# Fitting a minibinder to a HalOD1 domain

How does a small protein bind a surface that is both greasy and polar? This site on the HalOD1 output domain-containing protein from Halobaculum sp. DT92 spans helix, strand and loop. Its nonpolar side chains are favorable to bury, but its polar groups need new partners when water is displaced.

Target sequence: MIVPNGGHGTRERLRTPPAHAGEVVRCDPADPDTVVDAVVEAVARASGTEPLALSPLVGVVDPDALGAVLRVATSDSTISFRYHGHDVTVRGDGRVAASDPGA

Starting minibinder, 65 residues: RSALGIYVSIFLEVARETDDPDEAIERYYERLEEEGLDPDEVLIFDREILKAIFEEYKRIELRRR

Predicted structure:
């Protein structure tokens, strides 16, 4: 998966994901596909699960509706929902975080 | 049939009934309570995002007319 991040004769070409669960994944809030990818990635990291093993996000939130809401959101605005047993918060500035709901 | 779609649909229904975003938000919470939905348990819109949705919805309505 990440070939260049460790520098196998190459310098850092990809950003290393944060090491801790619940850390921020960045997306372009104007692009719904990046938002979906960021939500899935954030939850996968928080749960230690592969993205392909997660249930489809569309079963929880409509990606088109999510994108429409984010297009009108201010930078400080948030949408929060539960996905795959985690609380997901999406900010209008494109920051996505996932965390356990506290049990 | 996502939770987001349901909550947005309810908000847009009440938004059609008024031109005041604060009134629409109050009706939205009342409608959720009538449906047995808790806005803090499943999906949370902060107040600013609800106002932004309202204004964009009204803007789109005006363009169609």

All structures and binding effects here are computed predictions, not experimental measurements. The starting design has no reliably predicted pose. Every edit is to the binder, and each mutant is made from and compared with the current lead.

## E48→D + I53→L

Does E48→D + I53→L help or hurt? Neither, by prediction. These conservative edits in the binder's third helix shorten an acid and rearrange a hydrocarbon side chain. The pose is uncertain both before and after, and the starting design remains the current lead.

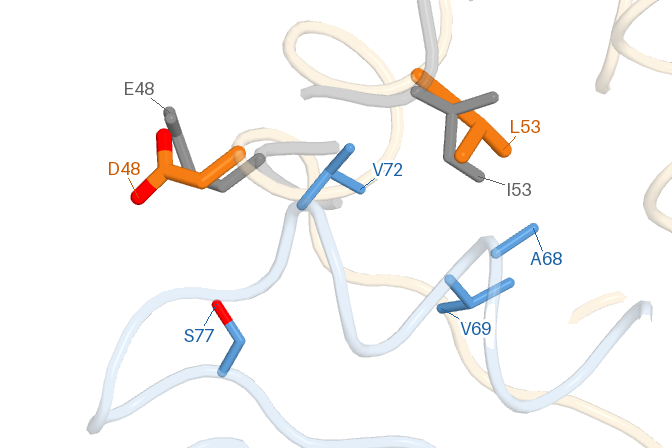
E48→D + I53→L beside target A68, V69, V72 and S77, with old side chains gray, new ones orange and target residues blue. These views use one predicted model apiece and draw its polar contacts as dashes; only those that persist from model to model count as bonds in the text.

## I49→L

How does I49→L change predicted affinity? It raises it. A credible pose appears, with L49, in the third helix, resting against target V69, A73, S77 and I79. Moving the side chain's branch one carbon outward may suit both the helix and this largely nonpolar patch. The mutant becomes the current lead.

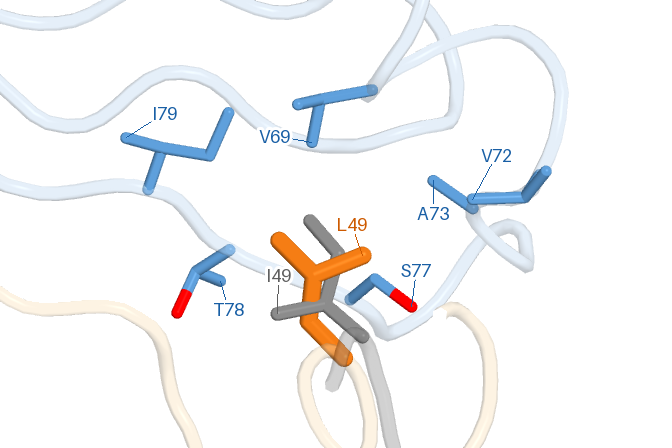
I49→L with target V69, A73, S77 and I79.

## L43→N + L49→V

Would L43→N + L49→V be a step backward? Yes, modelled binding worsens. Binder loop residue L43, which lies against target F81, turns polar, while L49 shrinks. The pose becomes uncertain. Either loss of hydrophobic surface could be responsible, and neither edit is kept.

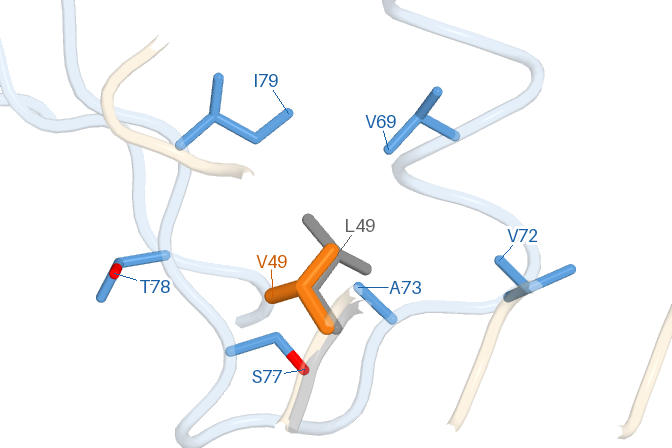
L49→V, with the mutant laid onto the earlier pose, near target V69, A73, S77 and I79.

## L49→V

Is L49→V alone good or bad for binding? Bad, the prediction says. Even with binder L43 intact, no dependable pose survives. Valine branches next to the backbone, as isoleucine does, and probably cannot reproduce leucine's fit between target V69 and I79. L49 stays.

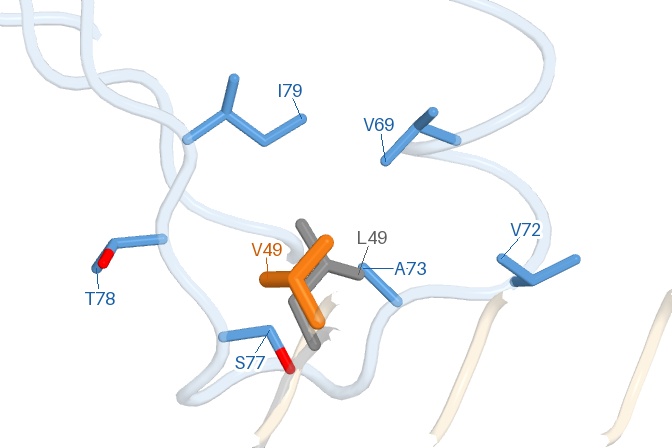
L49→V beside target V69, A73, S77 and I79.

## L49→Y

Does the L49→Y mutant gain or lose affinity? It is predicted to lose affinity, and its placement becomes unclear. Tyrosine's rigid ring and hydroxyl may be too much for the space leucine occupies between the target's helix and strand. The edit is dropped.

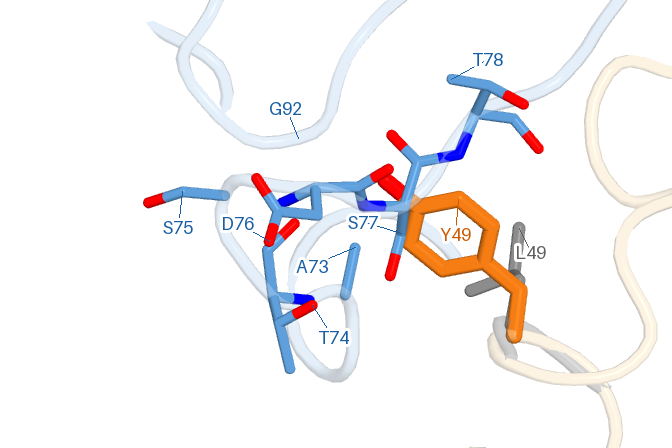
L49→Y, laid onto the earlier pose, near target A73, T74, D76 and S77.

## V42→G + A52→R

Does V42→G + A52→R reduce binding? No, computed binding increases. In the third helix, A52 only grazes target V72, whereas R52 lies against V72 and T74 and hydrogen-bonds to the V72 backbone. Binder loop position 42 has marginal contact with target S80, F81 and R82 either way.

Elsewhere, binder A3 gains a backbone hydrogen bond with target G59, and binder I53 meets target V69. Binder D46 stops pressing on target S77, while binder E48 loses both a hydrogen bond to target T74 and a like-charge approach to target D76. Arginine's reach is a plausible contributor, but neither edit is isolated. Both carry forward.

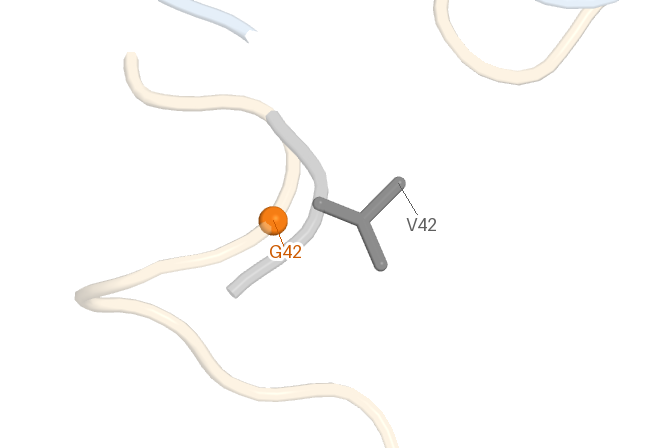
V42→G, with no target residue close enough to be drawn.

## S2→T + E56→F

Does S2→T + E56→F help or hurt? It hurts predicted binding. Binder loop residue S2 hydrogen-bonds to target D62; T2 keeps the same neighbors but bonds to the D62 backbone. In the third helix, F56 touches target V72 as E56 does. Binder A3 and L4 lose backbone bonds to target G59 and V60, respectively, and A3 no longer rests on V60. That loosening may explain the result, though either edit could cause it. Both are discarded.

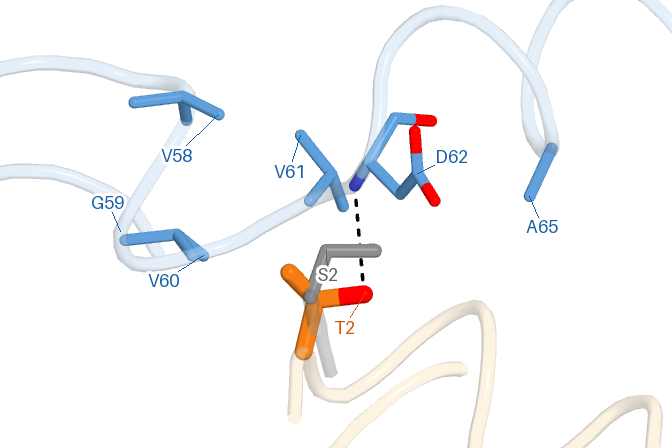
S2→T beside target G59, V60, V61 and D62.

## L49→M

How does L49→M change affinity? It lowers predicted affinity sharply. Leucine's contacts with target V69, A73, S77 and I79 give way to an unresolved pose. Methionine is similarly sized and nonpolar, but flexible and unbranched. Together with isoleucine, valine and tyrosine, it suggests that this patch selects for leucine's shape. L49 is retained.

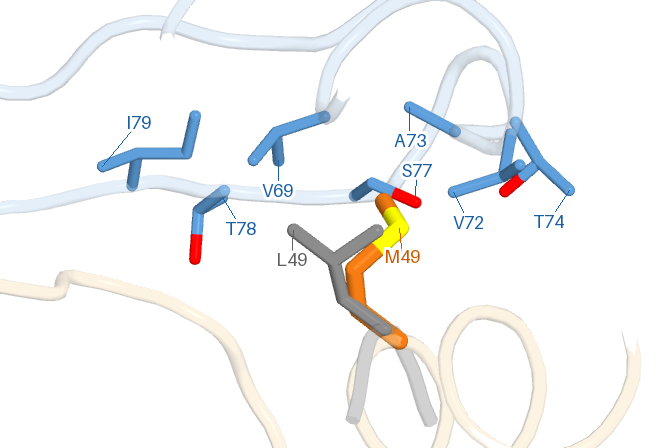
L49→M, laid onto the earlier pose, with target V69, A73, S77 and I79.

## R52→L

Would R52→L be a step backward? No, in the model it is more like standing still. Leucine keeps contact with target V72, trades T74 for A73 and gives up the hydrogen bond. That bond therefore seems dispensable when a side chain still covers V72. The current lead keeps R52.

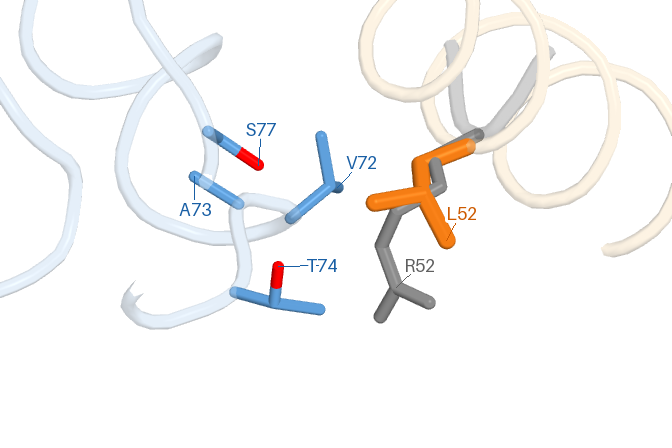
R52→L near target V72, A73, T74 and S77.

## R52→W

Is R52→W good or bad for binding? Very bad, by prediction. Arginine lies along target V72 and T74, but the tryptophan mutant cannot be placed reliably. Its broad, rigid rings may not fit where arginine and leucine do. The edit is rejected.

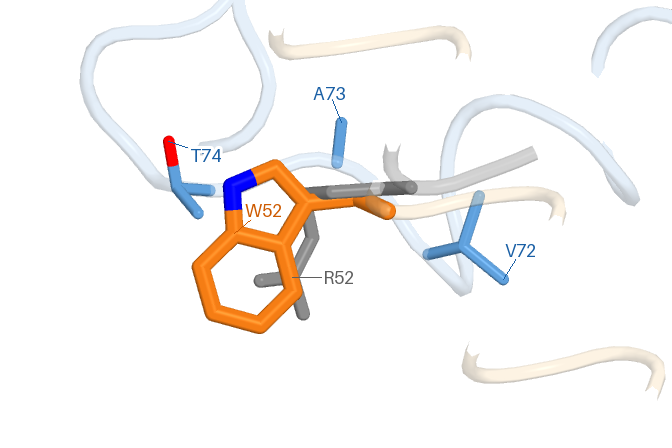
R52→W with target V72, A73 and T74.

## F45→W

Does the F45→W mutant gain or lose affinity? It loses a great deal of modelled affinity, along with a dependable pose. Binder loop residue F45 bridges target V69 and I79. Tryptophan is also aromatic, but its extra bulk probably crowds this junction. F45 stays.

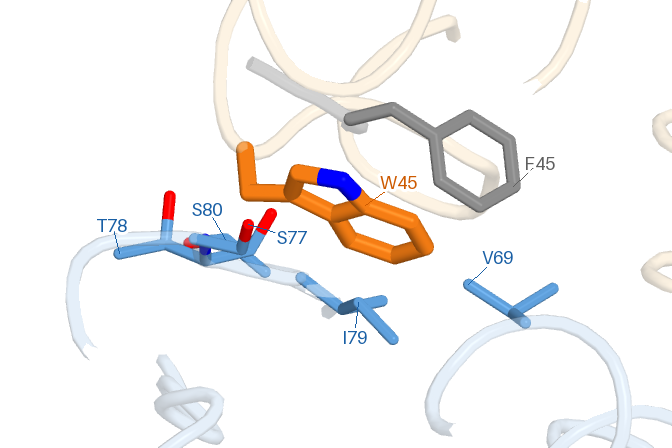
F45→W, laid onto the earlier pose, near target V69, T78, I79 and S80.

## D46→N + I53→D

Does D46→N + I53→D reduce binding? Yes, predicted binding falls steeply, and no clear pose remains. In the current lead, loop residue D46 hydrogen-bonds with target T78 through both backbone and side chain, and I53 covers target V69. Putting a charge against that valine is likely costly, although D46→N may share the blame. Neither is kept.

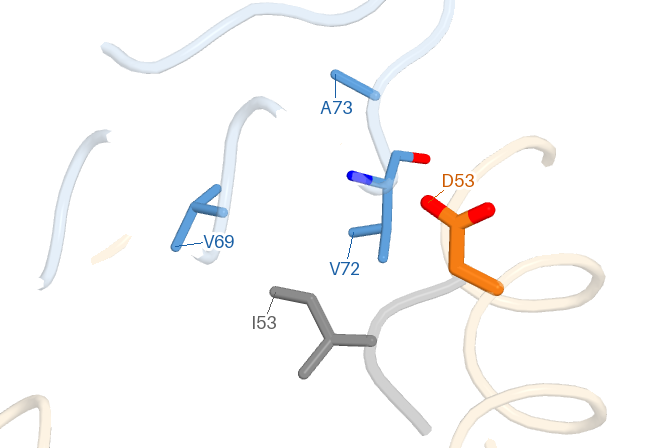
I53→D, with the mutant laid onto the earlier pose, beside target V69, V72 and A73.

## V8→L

Does V8→L help or hurt? It helps, according to the model. In the binder's first helix, V8 scarcely reaches target V69, while the longer leucine settles against it. This probably buries more of a valine already contacted by binder F45, L49 and I53. L8 joins the current lead.

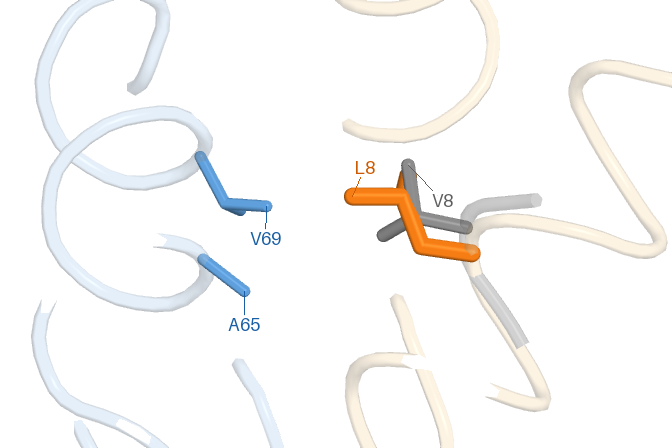
V8→L with target A65 and V69.

## I44→V

How does I44→V change affinity? It is expected to leave it about unchanged. Either residue in this binder loop makes a backbone-to-backbone hydrogen bond with target S80, which may be why trimming the side chain matters little. I44 stays.

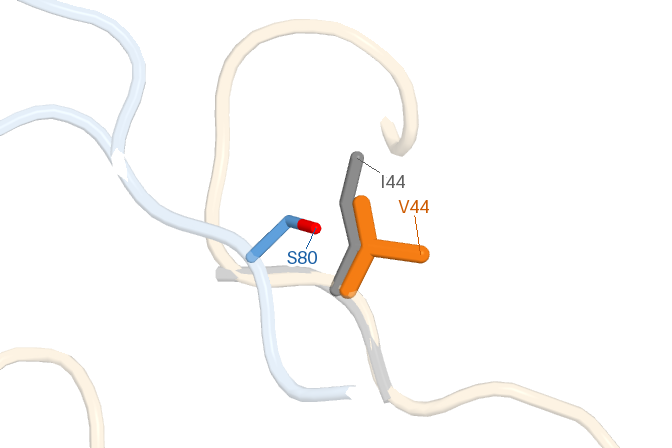
I44→V beside target S80.

## A3→L + G5→A

Would A3→L + G5→A be a step backward? No, it is a predicted step forward. Both sit in the first helix. L3 preserves alanine's backbone bonds with target G59 and V60 and its packing against V60. A5 brushes target D62, as glycine does, and now also A65. These similar contacts do not explain the gain, though a steadier helix or fuller coverage of V60 might. Both edits carry forward.

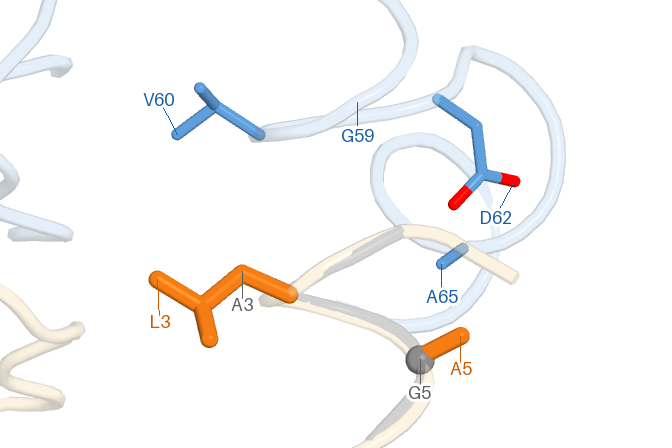
A3→L + G5→A, with the old binder laid onto the new pose, near target G59, V60, D62 and A65.

## L43→I

Is L43→I good or bad for binding? Good, as computed. In the binder loop, L43 touches target I79 and F81. I43 keeps only F81, while its neighbor I44 gains packing against target S80. Branching nearer the backbone may seat the loop better while keeping it nonpolar. The edit is kept.

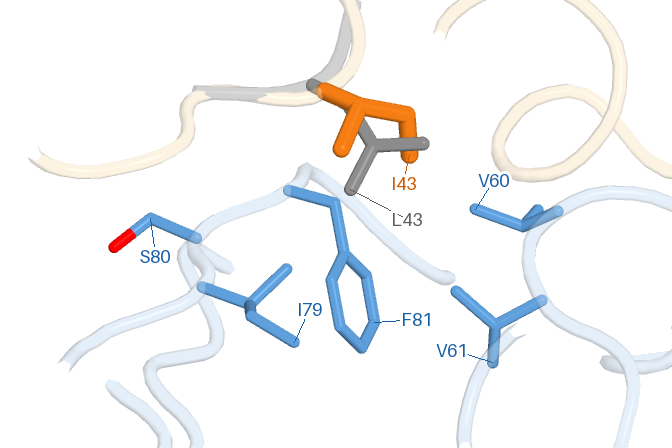
L43→I with target V60, I79, S80 and F81.

## The resulting design and what the target wants

The best design overall carries A3→L + G5→A + V8→L + V42→G + L43→I + I49→L + A52→R. It is predicted to bind far better than the start, with a confidently modelled interface.

Final sequence: RSLLAIYLSIFLEVARETDDPDEAIERYYERLEEEGLDPDEGIIFDRELLKRIFEEYKRIELRRR

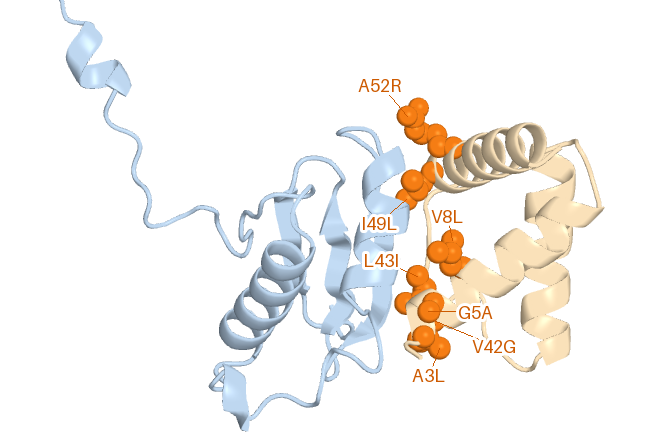
The whole final complex, with the target pale blue, the binder pale orange and side chains that differ from the start as orange spheres.

The predictions favor a hydrophobic cluster around target V69, built from binder L8, F45, L49 and I53. Position 49 is especially selective, preferring leucine to every alternative tried. Nonpolar I43 covers target F81, while position 52 accepts arginine or leucine against target V72.

Backbone hydrogen bonds flank this cluster. Binder L3 and L4 pair with the target loop at G59 and V60, beside the bond from binder S2 to target D62. Binder I44, where valine also serves, and D46 pair with target S80 and T78, respectively.

The predictions disfavor tryptophan at 45 or 52 and shorter, aromatic or unbranched replacements at 49. Less certainly, because these edits come in pairs, they also argue against a polar residue at 43, a charge at 53, and S2→T + E56→F. Overall, they favor closely fitting nonpolar side chains that leave the backbone pairing intact.